# Side chain by side chain: an antibody against a DUF4873 protein

The starting design is an antibody Fv that sits across strands and loops of its target, a DUF4873 domain-containing protein from Actinomycetes. All structures and binding outcomes here are computed, not measured.

Target: MNSHSPHDDSDYIGSATVIIASNEVEVQVELRGFFQPIDGRFCWYGRVRQSDILDELLQGRRRSVVVRTRSGEAAGVIGDRDFWGRYRIQGRGRPPYPIPSSLEEVEATPG

Starting design: VH: QITLKESGPTLVKPTQTLTLTCTFSGFSLTTEDFGVSWIRQPPGKALEWLASILETGGKLYNPSLKSRLTVTKDTSKNQVVLTMTNMDPVDTATYYCARLTNNYFDYWGQGTLVTVSS VL: DIQMTQSPSSLSTSVGDRVTITCRASQDLGFAVAWYQQKPGKAPKLLIYDMHILHSGVASRFSGSGSGTDFTFTISSLQPEDVATYFCQQTKPLPLTFGQGTKLEIK

A model of the two together, with the target as the first chain:
């Protein structure tokens, strides 16, 4: 049965800390990434599950954040609350989660 | 296979209440992060989102029409029902139900044309 | 409300041509854009979500790009079956809104 879920294509599903100024909020995230040809840069994005703390901190505004997982940190922007109370989160450059090793191997050996 | 189908009257008179039923299959409105939405399209015009109901039971309405709309669900029958009060000829449109995910609509019913006329 | 303005309103071109349709939002959307195809007499069909991701079963000649307020939908090589009206949609809440559509025809 294929109940096509957007989550099937995520690069990272799990815990993270969203850091907004001096506030650290523990959340659950689903993140994915892609290379955007127009920018020439890696982009990552996804959703942060509902959090009453984020609702209070954000108050409907978009904010700059740092997203931290066990694998690293990345700067991003959070905002755009959806109908499920989840926040969109996105950034550019190296994501806060591991990149698949096959992508690293493709870049390692010029001909 | 994910399907949705609209049913209800195709002709209503001004001031009457329209009731439309969306019957769906291939997904559930109980545990998955989906909703069902109603969207209409007047002949030759843009799509207009009307209402959504989520698996949680949460309901969302287009603010411009909120006083006229009610959306409910019956998860045991895989049905969502839209009620729209005080119909007017300007409400003549094709009415669609669609599966909502991440604020976009990935599967649509075929639509039902509702004509509001004396 | 977030307004979505599409251009052009209609377009007529030849099989094999590259087609570009643009959509401009009245507010910054980030990646929160979807694109739909609606053939005459049919329901809309989702083509692209999150600005760039093809929905399951959608041909690779379709693509999307952009960010912020300016978004582009592209058909790399127009096919006869692509005759349709194309709509963008902003996927931020309050309320969900669509572009007015672009009618695509083949010369």
């Amino acid at each position: 049965m294929n109940s096509h879920s957007p989550h099937d294509d995520s690069d990272y599903i799990g815990s993270a800390t969203v850091i907004i100024a001096s506030n650290e909020v523990e959340v659950q995230v689903e993140l994915r990434g892609f290379f955007q040809p127009i920018d020439g840069r890696f982009c990552w994005y996804g959703r942060v599950r509902q959090s009453d703390i984020l609702d209070e901190l954000l108050q409907g505004r978009r904010r700059s954040v740092v997203v931290r997982t066990r694998s690293g940190e990345a700067a991003g922007v959070i905002g755009d609350r959806d109908f499920w109370g989840r926040y969109r989160i996105q950034g550019r450059g190296r994501p806060p989660y591991p990149i698949p090793s096959s992508l690293e191997e493709v870049e390692a050996t010029p001909g | 296979q994910i399907t949705l189908k609209e049913s209800g009257p195709t002709l209503v008179k001004p001031t009457q209440t329209l009731t439309l039923t969306c019957t769906f299959s291939g997904f559930s409105l109980t545990t998955e992060d989906f909703g069902v939405s109603w969207i209409r399209q007047p002949p030759g015009k843009a799509l207009e989102w009307l209402a959504s109901i989520l698996e949680t039971g949460g309901k969302l309405y287009n603010p411009s029409l909120k006083s006229r709309l009610t959306v409910t669900k019956d998860t045991s029958k895989n049905q969502v029902v839209l009620t729209m009060t005080n119909m007017d000829p300007v409400d003549t449109a094709t009415y669609y139900c669609a599966r909502l995910t991440n604020n976009y609509f990935d599967y649509w019913g075929q639509g039902t044309l509702v004509t509001v006329s004396s | 409300d977030i307004q979505m303005t599409q251009s052009p309103s209609s377009l007529s071109t030849s099989v094999g041509d590259r087609v570009t349709i643009t959509c401009r939002a009245s507010q910054d959307l980030g990646f929160a854009v979807a694109w739909y195809q609606q053939k005459p007499g049919k329901a809309p069909k989702l083509l692209i979500y999150d600005m760039h991701i093809l929905h399951s079963g959608v041909a690779s000649r379709f693509s999307g790009s952009g960010s912020g307020t300016d978004f582009t939908f592209t058909i790399s090589s127009l096919q006869p079956e692509d005759v349709a009206t194309y709509f963008c949609q902003q996927t931020k809440p309050l309320p969900l809104t669509f572009g007015q559509g672009t009618k695509l025809e083949i010369k």

Numbering is sequential along each chain, and antibody residues are marked VH or VL.

VH Trp49, Leu54, Leu60, Leu100 and Asn103 gather with VL Leu96 around Phe83 in a target loop. On the target's strands, VL Phe31 rests against Phe34, Cys43 and Tyr45. Salt bridges include VH Asp33 with target Arg86 and VL Lys92 with target Asp80.

## 1. VL I53V

VL Ile53, in CDR-L2, lies against target Arg32. What happens when it is trimmed to valine?

Predicted affinity rises, and this variant becomes the running best. Valine keeps the contact, so the extra carbon appears dispensable. Elsewhere, target Arg88 trades its salt bridge with VL Asp50 for a hydrogen bond to the VL Thr91 backbone. The benefit may come from that resettling.

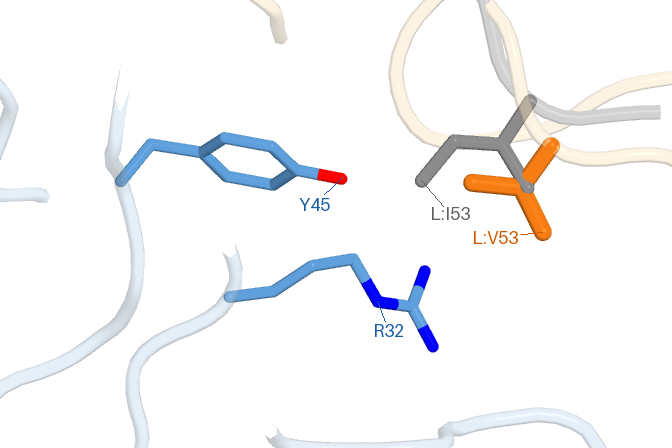
VL I53V, with the old side chain in gray, the new one in orange, and target Arg32 and Tyr45 in blue. Each close-up shows one of several predicted models, with close polar atoms joined by dashes; the text goes by what most predictions agree on, which may be fewer bonds.

## 2. VH L54W

In CDR-H2, VH Leu54 touches target Phe83 and Trp84. How does tryptophan fare beside these rings?

The substitution is computed to be strongly unfavorable and is dropped. The variant has no reliable predicted placement on the target, so its contacts are unknown. Plausibly, a space that fits leucine cannot take the much larger indole.

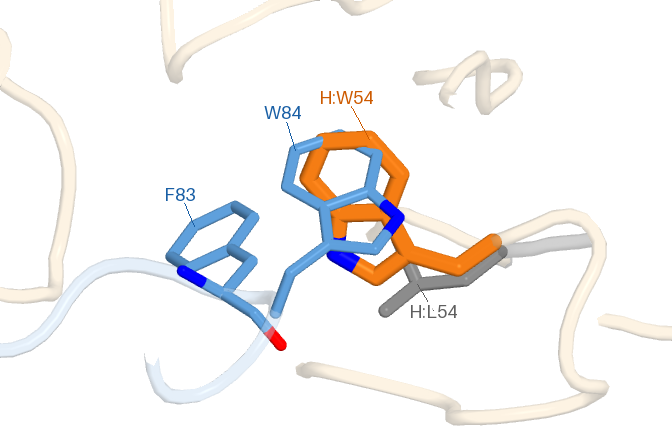
VH L54W, laid onto the earlier design's pose, with target Phe83 and Trp84.

## 3. VH E32R

VH Glu32, in CDR-H1, holds no lasting contact with the target in the running best. What does reversing its charge with arginine do?

The modelled interface improves, and the substitution is carried forward. VH Arg32 lies against target Arg49, while VL Phe31 gains contact with target Gln90. Two nearby positive charges would normally repel, but arginines can stack their flat ends, and packing may outweigh the repulsion here.

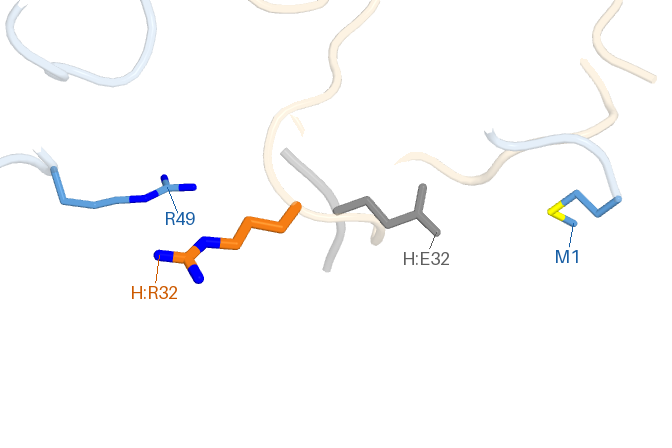
VH E32R with target Met1 and Arg49.

## 4. VL D28Y

VL Asp28, in CDR-L1, forms a salt bridge with target Arg62. What if a neutral tyrosine takes its place?

Predicted affinity stays about level, so aspartate remains. The tyrosine leans on target Arg62 and hydrogen-bonds to target Gln90, which may roughly repay the lost salt bridge.

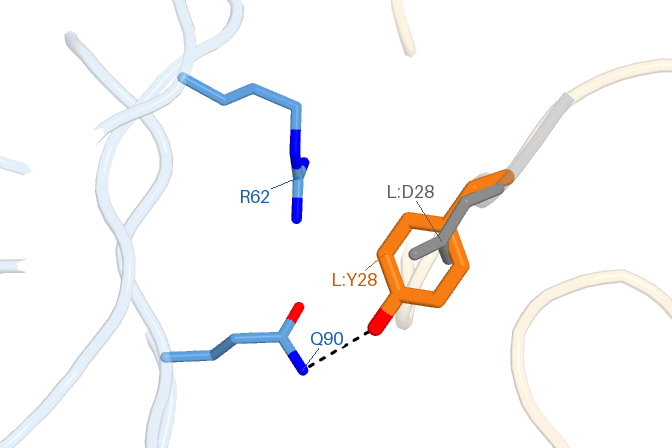
VL D28Y with target Arg62 and Gln90.

## 5. VL H52F

VL His52, in CDR-L2, nestles against target Phe34 and Tyr45 and hydrogen-bonds to the latter. How does phenylalanine compare on this aromatic patch?

It is predicted to diminish binding, and histidine stays. The new ring still meets target Phe34 but no longer engages Tyr45, and VL Met51 loses its own contact with target Phe34. Phenylalanine has no ring nitrogen to make the hydrogen bond, which is probably part of the cost.

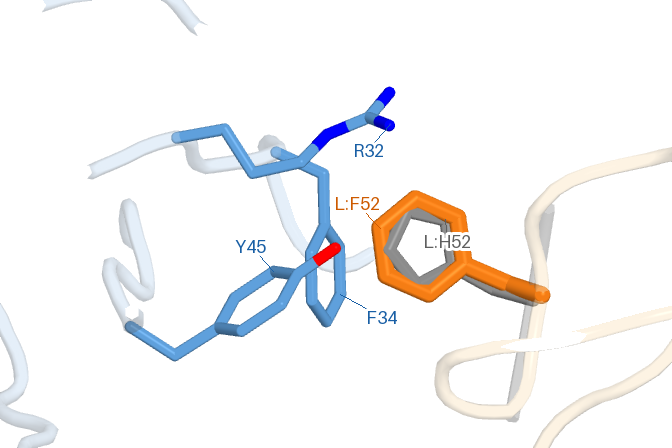
VL H52F with target Arg32, Phe34 and Tyr45.

## 6. VH F27V

VH Phe27 lies in CDR-H1 and makes no consistent contact with the target. Does shrinking it to valine matter?

The modelled interface deteriorates, and the variant is set aside. Valine does not engage the target either, but VH Arg32 loses its packing with target Arg49, and VH Trp49 and Ser52 lose theirs with target Phe83. The phenylalanine likely braces the loop from within, positioning other residues for binding.

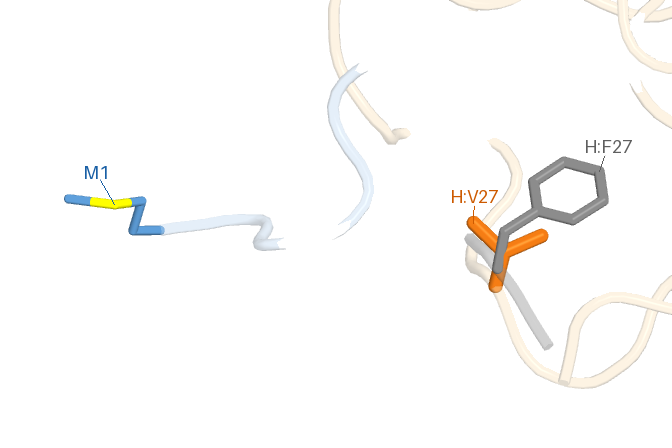
VH F27V with target Met1.

## 7. VL H52L

Leucine offers a branched, nonpolar alternative to VL His52. How does it suit the histidine's partners, target Phe34 and Tyr45?

Predicted affinity falls sharply, leaving the running best unchanged. Leucine reaches only target Phe34, and VL Met51 again slips off that residue. These are the same losses seen with phenylalanine, so contacts alone do not explain the larger penalty. Giving up a flat ring may add to it.

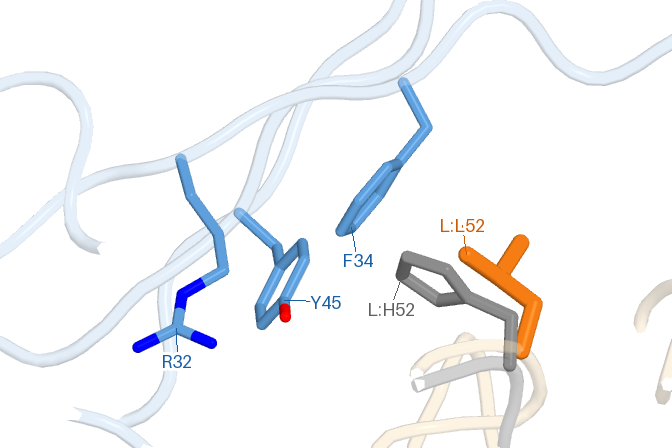
VL H52L with target Arg32, Phe34 and Tyr45.

## 8. VH T101V

In CDR-H3, VH Thr101 rests on target Pro6. What comes of exchanging its hydroxyl for a methyl group, giving valine?

The substitution is computed to be roughly neutral and is not kept. Valine has nearly the same shape and meets the same proline, suggesting that the hydroxyl contributes little here.

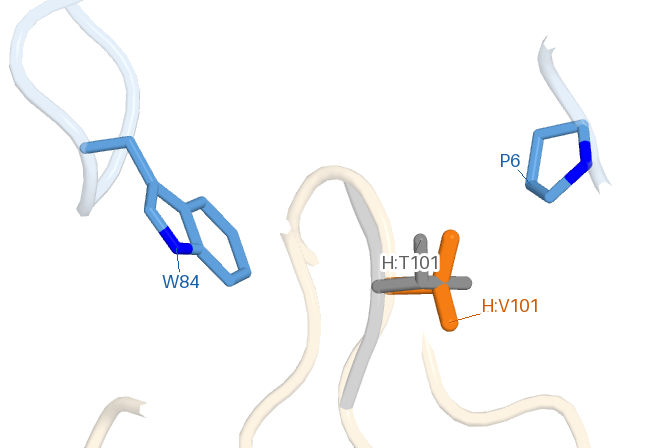
VH T101V with target Pro6 and Trp84.

## 9. VH F34R

VH Phe34, in CDR-H1, only grazes target His4, Ser5 and Trp84. What does a long, charged arginine do here?

Predicted binding hardly moves, and phenylalanine stays. Arginine just brushes target Pro6 and Trp84. VH Asp33 gains packing against target Arg86, but VH Ser52 loses contact with target Phe83, and VH Asn103 loses its packing with target Asp82 and its hydrogen bond to the Phe83 backbone. These shifts do not clearly explain the even result.

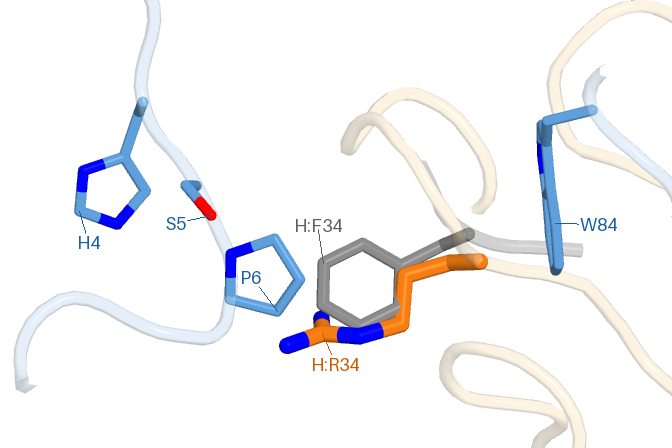
VH F34R with target His4, Ser5, Pro6 and Trp84.

## 10. VL G30Q

VL Gly30, in CDR-L1, is only just within reach of target Gln90. What is the effect of giving it a glutamine side chain?

Predicted affinity is essentially unchanged, so glycine is retained. The glutamine both packs against and hydrogen-bonds to target Gln90. Immobilizing a flexible side chain and stripping away its water may cost about as much as those contacts return.

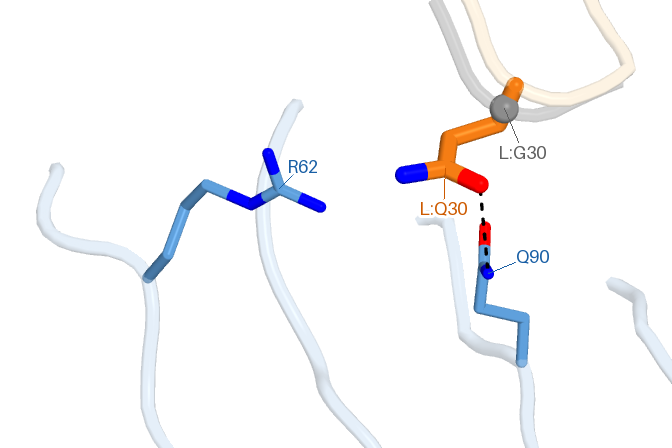
VL G30Q with target Arg62 and Gln90.

## 11. VH R32W

VH Arg32 sits against target Arg49, positive charge beside positive charge. How does an uncharged tryptophan do in its place?

It is predicted to diminish binding greatly, and arginine stays. Tryptophan makes only glancing contact with target Arg49, and VH Asn103 loses its packing against target Asp82. An indole can stack well on arginine, but this rigid ring seems unable to settle where the flexible chain does.

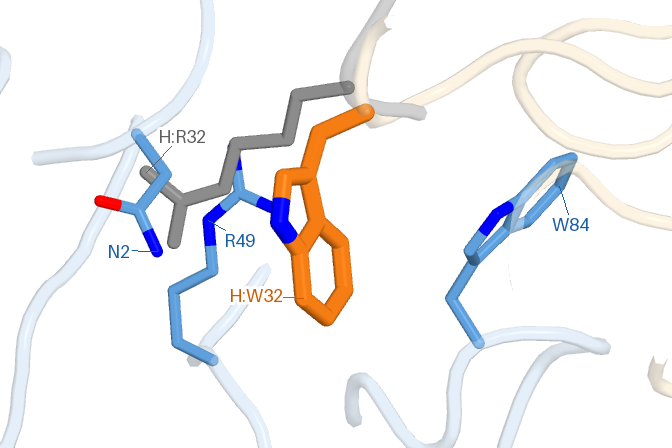
VH R32W with target Asn2, Arg49 and Trp84.

## 12. VL H52Q

VL His52 uses a polar ring to contact target Phe34 and Tyr45. What about glutamine, which is polar but has no ring?

The substitution is computed to be unfavorable and is discarded. Glutamine keeps target Phe34 and loses Tyr45. Although VH Phe34 picks up target Pro6, the VH Asn102 backbone loses its hydrogen bond to target Arg47, and VL Val53 parts from target Arg32. Polarity alone appears insufficient without histidine's geometry.

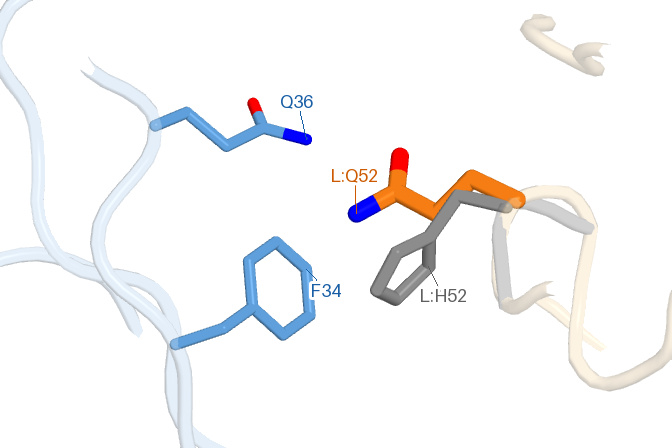
VL H52Q, with the old binder laid onto the new pose, beside target Phe34 and Gln36.

## 13. VH N103Q

VH Asn103, in CDR-H3, touches target Asp82 and Phe83 and hydrogen-bonds to the Phe83 backbone. What follows from lengthening it by one carbon, to glutamine?

The substitution is predicted to boost binding and joins the running best. Glutamine makes the same contacts, so they do not account for the gain. Its extra reach may let the amide meet the backbone with less strain.

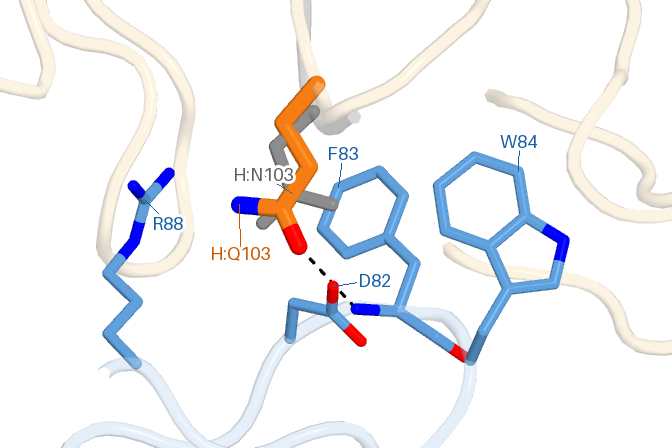
VH N103Q with target Asp82, Phe83, Trp84 and Arg88.

## 14. VH G26N

VH Gly26, in CDR-H1, skims target Met1. Does asparagine make a difference there?

The modelled interface is about as good as before, and glycine remains. Asparagine finds no stable partner on the target, probably because this position is too peripheral.

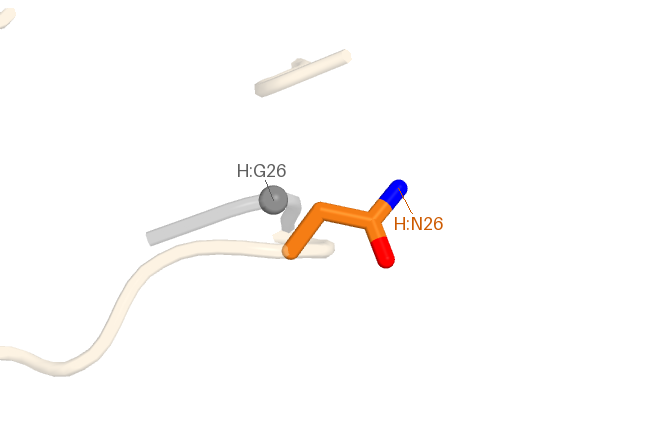
VH G26N, with no target residue close enough to be drawn.

## 15. VH F34L

In the running best, VH Phe34 now rests against target Met1. What happens when leucine replaces the ring?

Predicted affinity holds about steady, and the variant is not carried forward. Leucine gives up that contact and lightly brushes target Pro6 and Trp84. Since arginine is also tolerated here, this side chain probably bears little of the load.

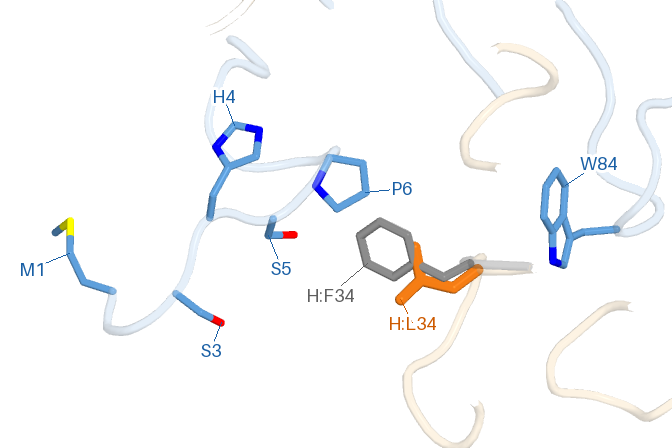
VH F34L with target Met1, Ser3, His4, Ser5, Pro6 and Trp84.

## 16. VH Q103V

VH Gln103 lies along target Asp82 and Phe83, hydrogen-bonded to the latter's backbone. How does a short, nonpolar valine compare?

Predicted affinity falls, so glutamine is kept. Valine loses those contacts and merely grazes target Arg47, Trp84 and Arg88. VH Trp49 also leaves target Phe83, and VH Asn102 loses both packing and a backbone hydrogen bond with target Arg47. The position seems to need an amide that can reach the target's backbone, as asparagine and glutamine both provide.

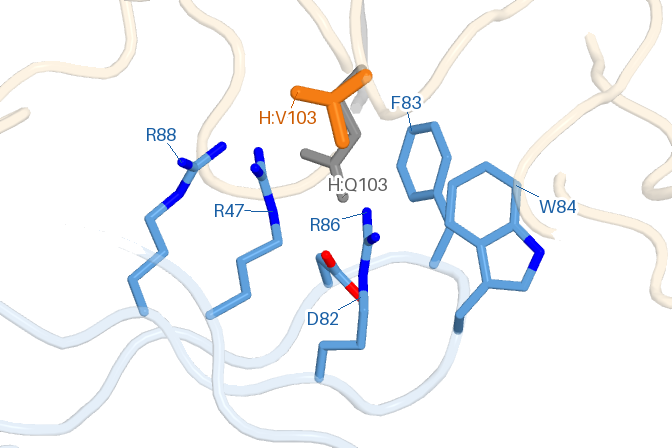
VH Q103V with target Arg47, Asp82, Phe83, Trp84, Arg86 and Arg88.

## The overall best design

The best variant combines VL I53V with VH E32R/N103Q. Its predicted binding is far better than that of the starting design, and its interface is modelled with confidence.

Final design: VH: QITLKESGPTLVKPTQTLTLTCTFSGFSLTTRDFGVSWIRQPPGKALEWLASILETGGKLYNPSLKSRLTVTKDTSKNQVVLTMTNMDPVDTATYYCARLTNQYFDYWGQGTLVTVSS VL: DIQMTQSPSSLSTSVGDRVTITCRASQDLGFAVAWYQQKPGKAPKLLIYDMHVLHSGVASRFSGSGSGTDFTFTISSLQPEDVATYFCQQTKPLPLTFGQGTKLEIK

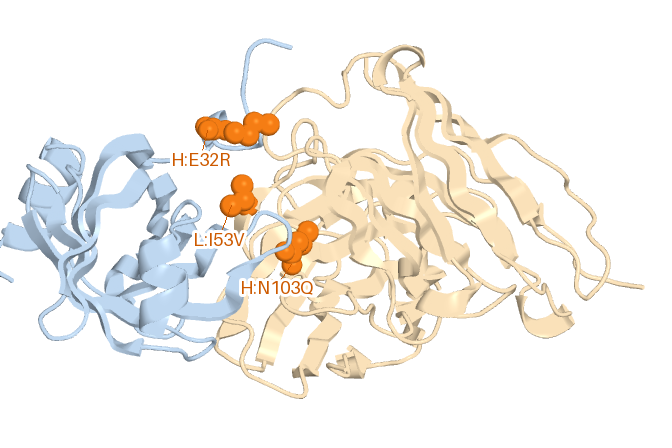
The whole final complex, with the target in pale blue, the binder in pale orange, and the side chains that differ from the start as orange spheres.

## What this target wants from a binder

The predictions favor a close-fitting nonpolar cradle for target Phe83, built from VH Trp49, Leu54, Leu60 and Leu100 with VL Leu94 and Leu96. VH Leu54 and Leu100 also cover target Trp84, to which VH Glu55 hydrogen-bonds. At VH position 103 they favor an amide that reaches this loop's backbone, with glutamine ahead of asparagine.

On the strands, target Phe34 and Tyr45 are met by VL Phe31 and CDR-L2. Histidine, both flat and able to hydrogen-bond, is preferred over every alternative tried at VL position 52, and valine is preferred over isoleucine at VL position 53.

Among the charged contacts, the predictions favor arginine at VH position 32, against target Arg49. The neighboring VH Asp33, never varied here, forms salt bridges with target Arg49 and Arg86 and may soften the repulsion.

The predictions argue against tryptophan at VH positions 32 and 54, and against valine at VH position 103 or in place of the apparently supporting VH Phe27. The substitutions tried at VH positions 26, 34 and 101 and VL positions 28 and 30 leave predicted affinity about the same, even when they add a hydrogen bond.